How does a small protein grip a surface where greasy side chains lie among arginines? That is the problem at this largely β-strand site on the ATP-dependent DNA helicase RecG from Actinomycetota. Hydrophobic groups tend to favour burial, while charged groups need water or a polar partner.

Target sequence: MTATDAVTTRKAWTPIGQVKTRAVETTGGRISYIEVSPHDAPARLTMRVVDPSGAIDCIFLGRRLIAGLEPGATVGVEGRVAPGDDVQVMFNPRYELRLA

Starting minibinder, 73 residues: LKAYEYNGMFIIMDGDEVVILDVHPDEKPFLYVVTKNGEIREDKDFFERLSPEVKKVLLEYLEKNGLKYLLEQ

Folding the sequences together gives this model.
Amino acid sequence: MTATDAVTTRKAWTPIGQVKTRAVETTGGRISYIEVSPHDAPARLTMRVVDPSGAIDCIFLGRRLIAGLEPGATVGVEGRVAPGDDVQVMFNPRYELRLA
Amino acid sequence: LKAYEYNGMFIIMDGDEVVILDVHPDEKPFLYVVTKNGEIREDKDFFERLSPEVKKVLLEYLEKNGLKYLLEQ
Repeated sequence: MTATDAVTTRKAWTPIGQVKTRAVETTGGRISYIEVSPHDAPARLTMRVVDPSGAIDCIFLGRRLIAGLEPGATVGVEGRVAPGDDVQVMFNPRYELRLA
Repeated sequence: LKAYEYNGMFIIMDGDEVVILDVHPDEKPFLYVVTKNGEIREDKDFFERLSPEVKKVLLEYLEKNGLKYLLEQ
């Protein structure tokens, strides 16, 4: 058994710093923080996902709570990358939590 | 149906569908749909399948901003 075989490539994530705007990308990392819109604004949950190469904000429109999405969790995401203010964003990605 | 601008994008939410119009000034505007489940619809043909209400709201925004040409064939 090699450790590489057990822990690598199960999800072929593009490093966050290499995703391209307007492309559909599969990427991932650790959730750095979760931000939820005020209750007097349209419902929105934003999670910032980070890896060694950068950060991306994953924005779930129409929701304020998604089970399992919390800081410290590892998540894979797939969706269309869009421009953002300080980092690129992905609206309503498909996601998969990595269990510990 | 809710429609608003966010981070330089025009967003229309109707049921499970979210229409996103990216009007970033340095690039060609880009229009797509993503569902609440993450299904992406991104070619020009998706516009014809939008509900009448969503289509009306989108067309009004495009006309007011001089972007109706994005839907020409």

All structures and outcomes here are computed predictions for the interface, not measurements. Each variant is built on the working design, the best so far, and compared with it. Residues belong to the binder unless marked as the target's.

## Variant 1

Should I prioritize serine in place of Ile20, glutamine in place of Glu27 and phenylalanine in place of Glu42?

Result: No, predicted binding falls sharply. Ile20 rests on target Phe91, while Glu27 and Glu42 form salt bridges with target Arg22 and Arg80. The variant has no reliable pose, and lost packing, lost charge or both could be responsible.

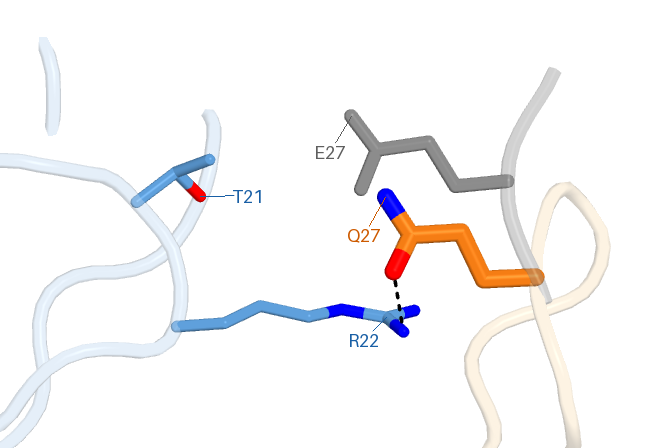
Glutamine in place of Glu27 near target Thr21 and Arg22, with the old side chain gray, the new orange and the target's residues blue. These views use one predicted model apiece and draw its polar contacts as dashes; the text goes by what most predictions agree on, which may be fewer bonds.

## Variant 2

With threonine in place of Lys28 and alanine in place of Val57, would binding get stronger?

Result: No, it is predicted to weaken. Loop residue Lys28 makes a backbone hydrogen bond to target Arg22, and helical Val57 has no steady target contact. The new pose is uncertain, and these contacts do not explain the loss.

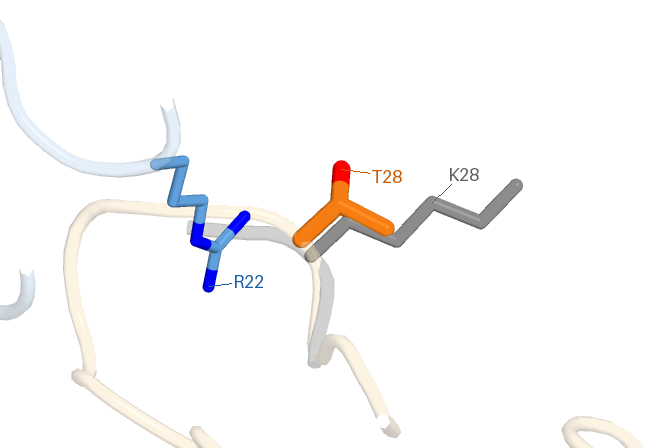
Threonine in place of Lys28, beside target Arg22.

## Variant 3

Is lysine in place of Glu39, with proline in place of Glu42, favourable or unfavourable?

Result: Strongly unfavourable in the prediction, with no dependable pose. Glu39 only grazes target Arg94, but loop residue Glu42 pairs with target Arg80. Removing acids near arginines may hurt, as may proline's constraint on the loop.

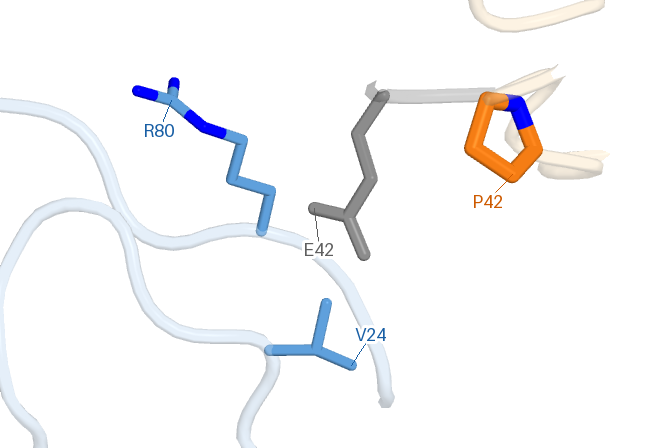
Proline in place of Glu42, with target Val24 and Arg80.

## Variant 4

Should I prioritize phenylalanine in place of Tyr4, serine in place of Tyr6 and arginine in place of Met13?

Result: No, computed binding drops steeply. In the first two strands, Tyr4 meets target Pro42, Tyr6 covers target Arg44, Ile59 and Phe91, and Met13 touches target Leu61. The variant cannot be placed confidently. Losing the Tyr6 ring is one plausible cause.

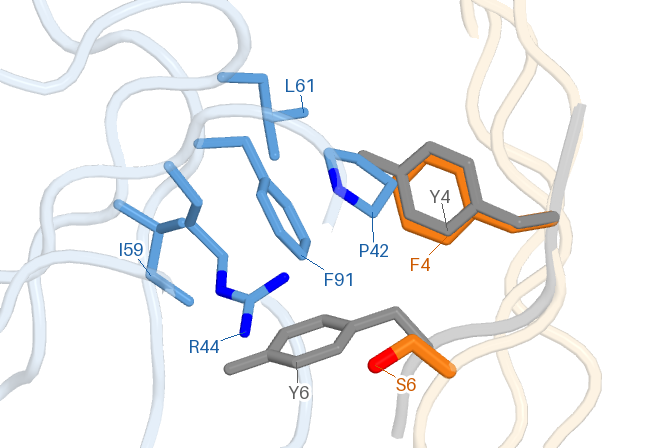
Serine in place of Tyr6 and phenylalanine in place of Tyr4, overlaid on the earlier pose near target Pro42, Arg44 and Phe91.

## Variant 5

If the binder carried proline in place of Ile11, would it bind more strongly?

Result: No, it is predicted to bind far more weakly. Ile11 reaches from the second strand to target Leu61 and Phe91. No trustworthy pose emerges, perhaps because proline, lacking a backbone NH, disturbs the sheet as well as this packing.

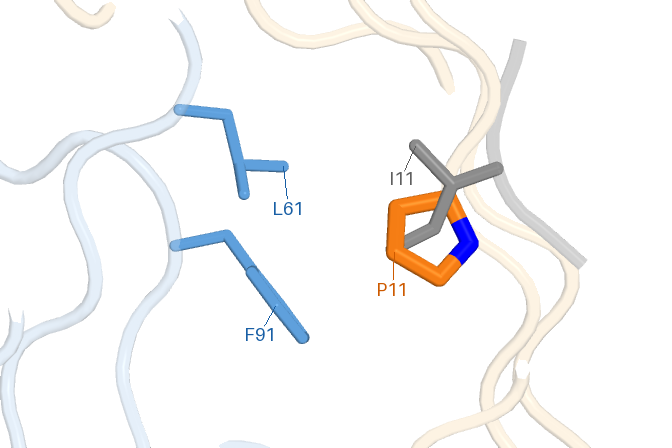
Proline in place of Ile11, with target Leu61 and Phe91.

## Variant 6

Are valine in place of Met9, methionine in place of Ile11 and leucine in place of Ile20 favourable together?

Result: Unfavourable, as modelled. All three original strand residues touch target Phe91, and the variant's placement is unresolved. The replacements are still hydrophobic, which suggests that shape matters in this cluster too.

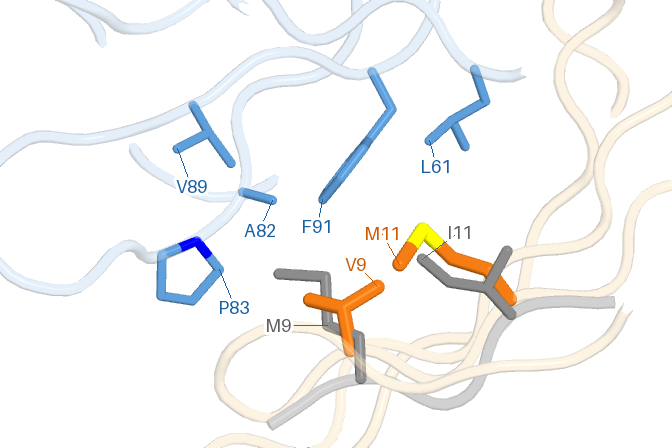
Valine in place of Met9 and methionine in place of Ile11, near target Leu61, Ala82 and Phe91.

## Variant 7

Does valine in place of Ile20, with lysine in place of Glu42, deserve priority?

Result: No, expected binding falls a long way, leaving no clear pose. Valine shortens a side chain lying against target Phe91, and lysine puts a positive charge where Glu42 pairs with target Arg80. Repulsion seems likely, but neither edit is isolated.

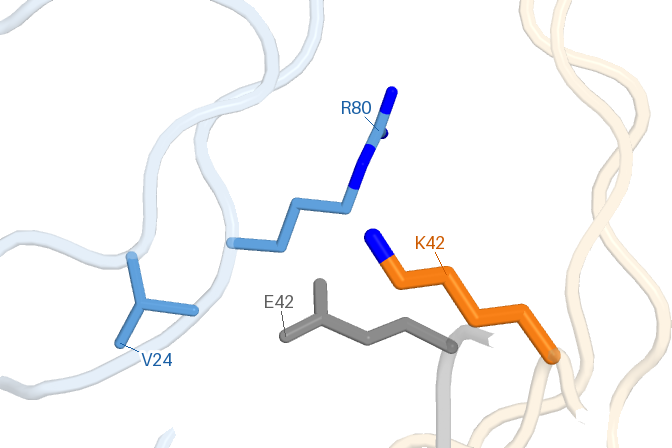
Lysine in place of Glu42, with target Val24 and Arg80.

## Variant 8

Would asparagine in place of Asp22 and valine in place of Glu27 strengthen binding?

Result: Yes, it is predicted to get stronger, and this becomes the working design. Both salt bridges to target Arg22 disappear. Asn22 still touches target Pro83, while Val27, in a loop, settles against target Thr21 and Pro83. Elsewhere, Tyr6 gains a hydrogen bond to target Arg44, His24 meets target Gly84, and Phe30 reaches target Ala82. The new contacts may outweigh the salt bridges, which often add little when exposed to water.

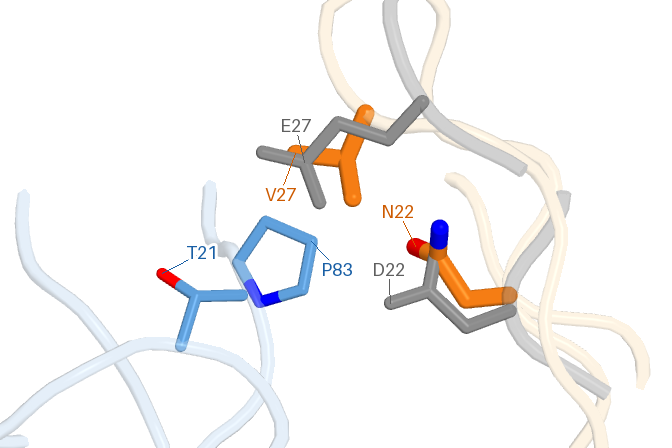
Valine in place of Glu27 and asparagine in place of Asp22 near target Thr21 and Pro83, with the old binder overlaid on the new pose.

## Variant 9

Are isoleucine in place of Ala3, isoleucine in place of Tyr6 and asparagine in place of Val34 favourable or unfavourable?

Result: Very unfavourable by prediction, and the pose is in doubt. Ala3 has no steady target partner, but Tyr6 engages target Arg44 and Phe91, and Val34 lies against target Asn92. The latter two edits are therefore the likelier causes.

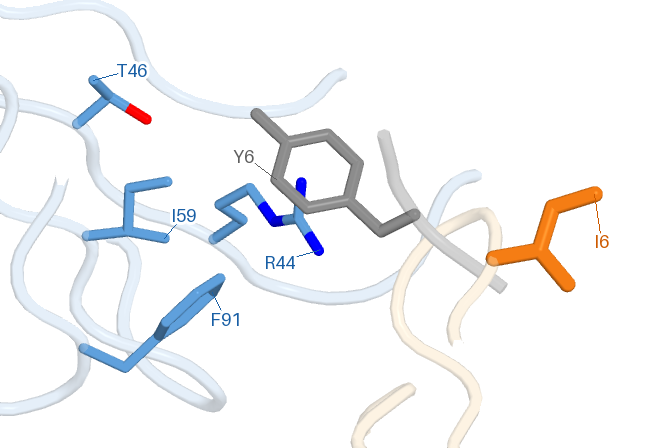
Isoleucine in place of Tyr6, near target Arg44, Ile59 and Phe91.

## Variant 10

Should I prioritize phenylalanine in place of Met9, aspartate in place of Asn22 and tyrosine in place of Phe30?

Result: Yes, predicted binding rises, and all three edits carry forward alongside Val27. Where Met9 touches target Pro83 and Phe91, Phe9 covers target Ala82, Val89 and Phe91, a hydrophobic patch suited to a ring. Asp22 restores its salt bridge to target Arg22. Tyr30 keeps the ring contact with that arginine, and both leans on and hydrogen-bonds to target Arg80. Any of these could supply the gain.

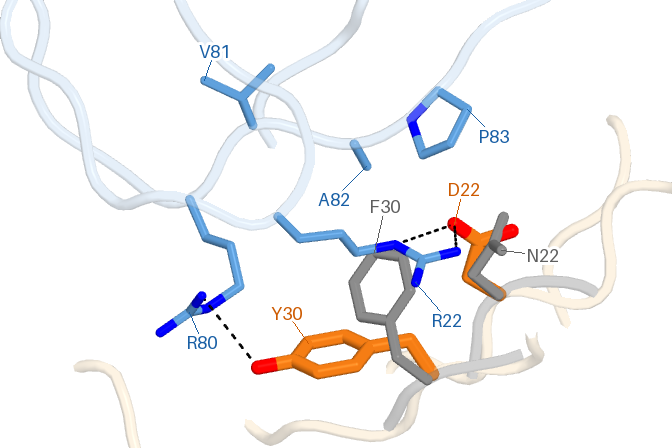
Tyrosine in place of Phe30 and aspartate in place of Asn22, near target Arg22, Arg80 and Pro83.

## Variant 11

With phenylalanine in place of Val34, would binding get stronger?

Result: No, modelled binding weakens. This fourth-strand position keeps its contact with target Asn92 and adds target Phe91, and Ile20 and Tyr32 also gain contacts. However, Ile11 leaves target Phe91, Ile40 leaves target Gly79, and Thr35 loses its backbone hydrogen bond to target Asn92. The bulky ring seems to displace its neighbours.

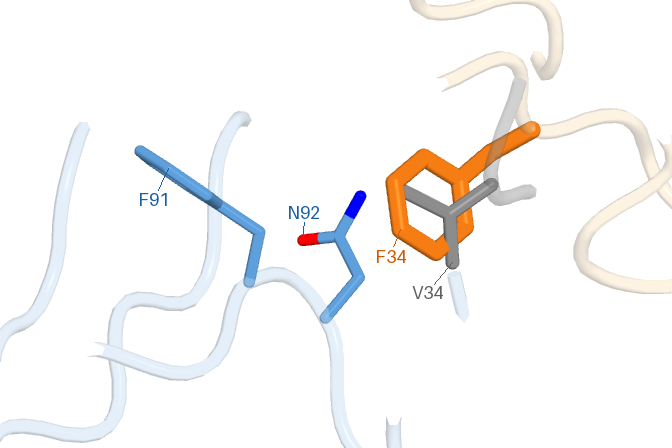
Phenylalanine in place of Val34, with target Phe91 and Asn92.

## Variant 12

Is aspartate in place of Val34 favourable or unfavourable?

Result: Highly unfavourable, as computed. Valine sits against target Asn92, whereas the aspartate variant finds no convincing pose. Aspartate is costly to bury and a poor strand former, and either property could explain this.

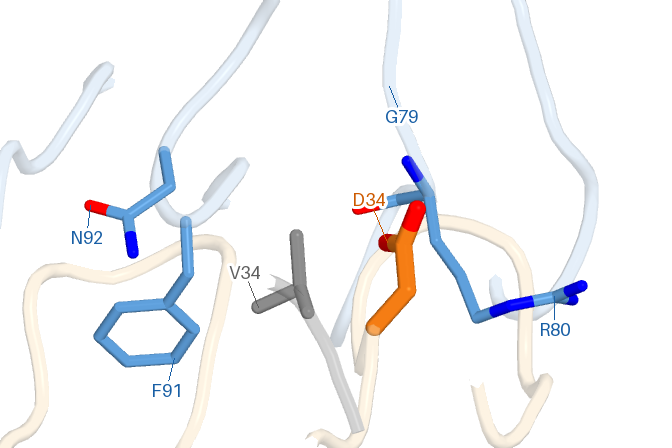
Aspartate in place of Val34, overlaid on the earlier pose near target Gly79, Arg80, Phe91 and Asn92.

## Variant 13

Should glutamine in place of Tyr6, aspartate in place of Lys28 and asparagine in place of Lys36 get priority?

Result: No, predicted binding falls heavily. Gln6 keeps the hydrogen bond to target Arg44 but loses the ring's packing against target Arg44, Ile59 and Phe91. Position 28 retains its backbone bond to target Arg22, and position 36 stays peripheral, so the missing ring is the main suspect.

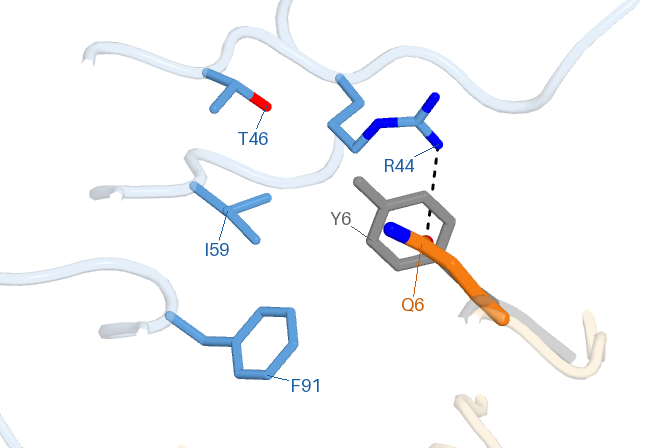
Glutamine in place of Tyr6, near target Arg44, Ile59 and Phe91.

## Variant 14

Would serine in place of Val18 make binding stronger?

Result: No, it is expected to stay about the same, and Val18 remains. Either side chain only brushes target Leu61 and Asn92 from the third strand, so there is probably little to gain or lose.

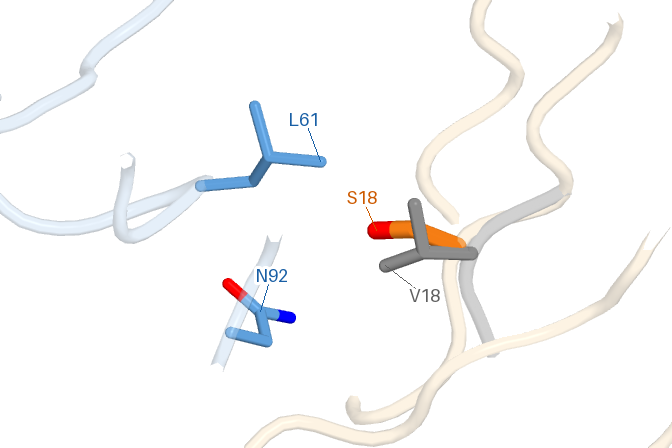
Serine in place of Val18, with target Leu61 and Asn92.

## Variant 15

Is glutamine in place of Val34 favourable or unfavourable?

Result: Unfavourable in the prediction. Gln34 adds a hydrogen bond to target Asn92, but Thr35 loses its backbone bond to that residue. Tyr30 and Ile40 also lose packing against target Arg80 and Gly79, respectively. Together with phenylalanine and aspartate, this suggests that the position suits something both compact and nonpolar.

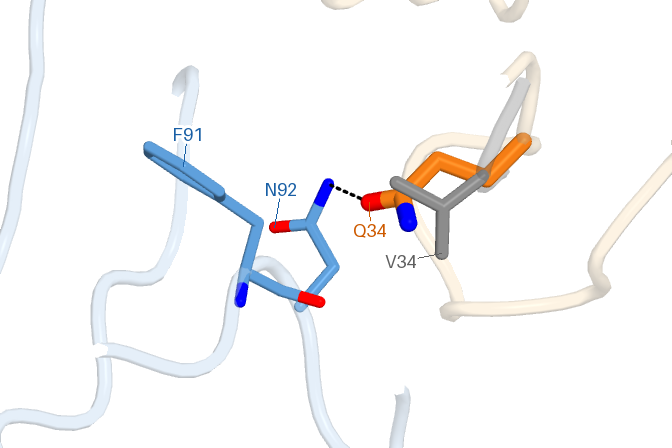
Glutamine in place of Val34, with target Phe91 and Asn92.

## Variant 16

Should I prioritize glutamate in place of Tyr6?

Result: No, computed binding falls. Glu6 forms a salt bridge with target Arg44 but gives up tyrosine's packing against target Arg44, Ile59 and Phe91. This single edit suggests that charge pairing cannot replace the ring, consistent with the variants carrying serine, isoleucine or glutamine here.

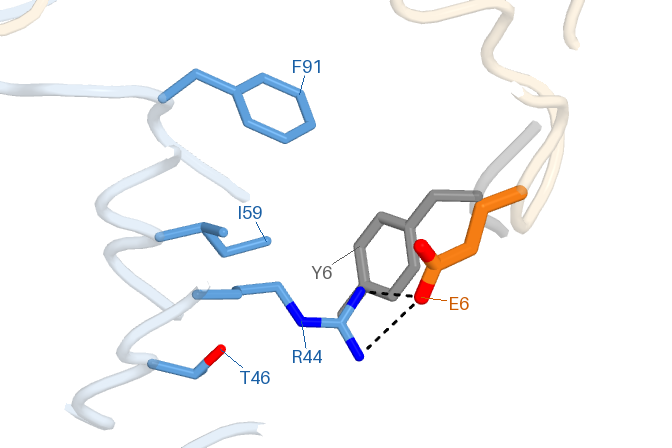
Glutamate in place of Tyr6, near target Arg44, Ile59 and Phe91.

## Variant 17

Would isoleucine in place of Phe9, valine in place of Met13 and alanine in place of Thr35 strengthen binding?

Result: No, it is predicted to weaken greatly, with no settled pose. Phe9 covers target Ala82, Val89 and Phe91, Met13 touches target Leu61, and Thr35 makes a backbone bond to target Asn92. All three replacements are smaller and may leave gaps.

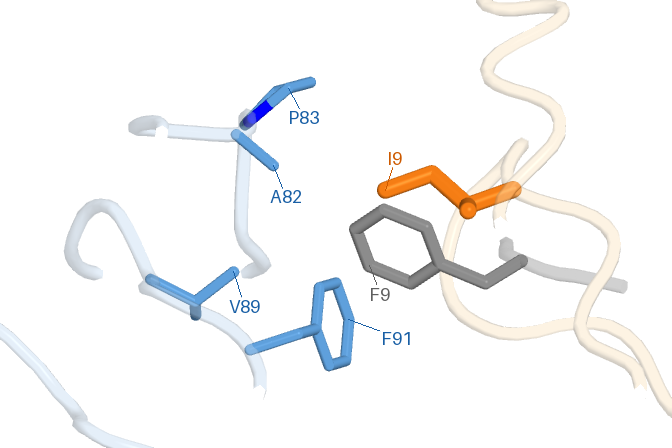
Isoleucine in place of Phe9, near target Ala82, Val89 and Phe91.

## Variant 18

Is glutamate in place of Met13 favourable or unfavourable?

Result: Favourable, as modelled, and the edit joins the working design. Met13 rests against target Leu61, whereas Glu13 only skims target Pro42, Leu61 and Gly62. The contacts do not explain the gain. Extra negative charge may complement the arginine-rich site, though no new salt bridge appears.

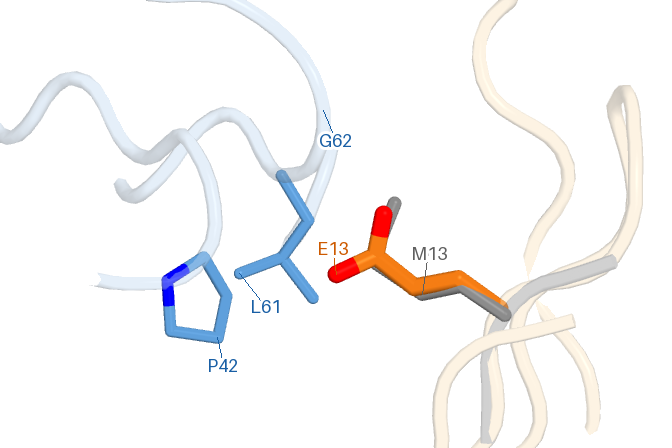
Glutamate in place of Met13, with target Pro42, Leu61 and Gly62.

## What this target wants

The best design overall is variant 18, predicted to bind far better than the start. It carries phenylalanine in place of Met9, glutamate in place of Met13, valine in place of Glu27 and tyrosine in place of Phe30.

Final sequence: LKAYEYNGFFIIEDGDEVVILDVHPDVKPYLYVVTKNGEIREDKDFFERLSPEVKKVLLEYLEKNGLKYLLEQ

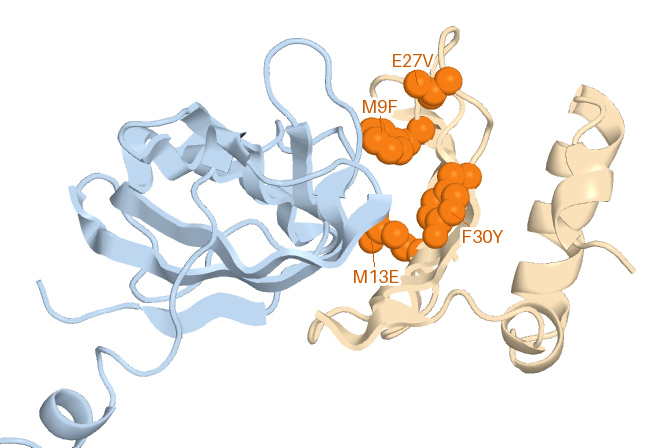
The final complex, with the target pale blue, the binder pale orange and side chains that differ from the start as orange spheres.

The predictions favour a hydrophobic cluster around target Phe91, with aromatic rings at binder positions 6 and 9 and isoleucines at 11 and 20. They also favour compact, nonpolar Val34 against target Asn92, and glutamate over methionine at position 13, on the edge of the interface.

Around target Arg22 and Arg80, the favoured design combines charge with packing. Asp22 and Glu42 supply salt bridges, while Val27, Tyr30, Tyr32 and Ile40 lie against the arginines. None of these is tested alone, so their individual contributions remain uncertain.

The predictions argue against proline at strand position 11, bulky or polar residues at 34 and removal of the ring at 6. Less directly, they discourage giving up the acid at 42. A new hydrogen bond or salt bridge is best judged alongside the packing it displaces.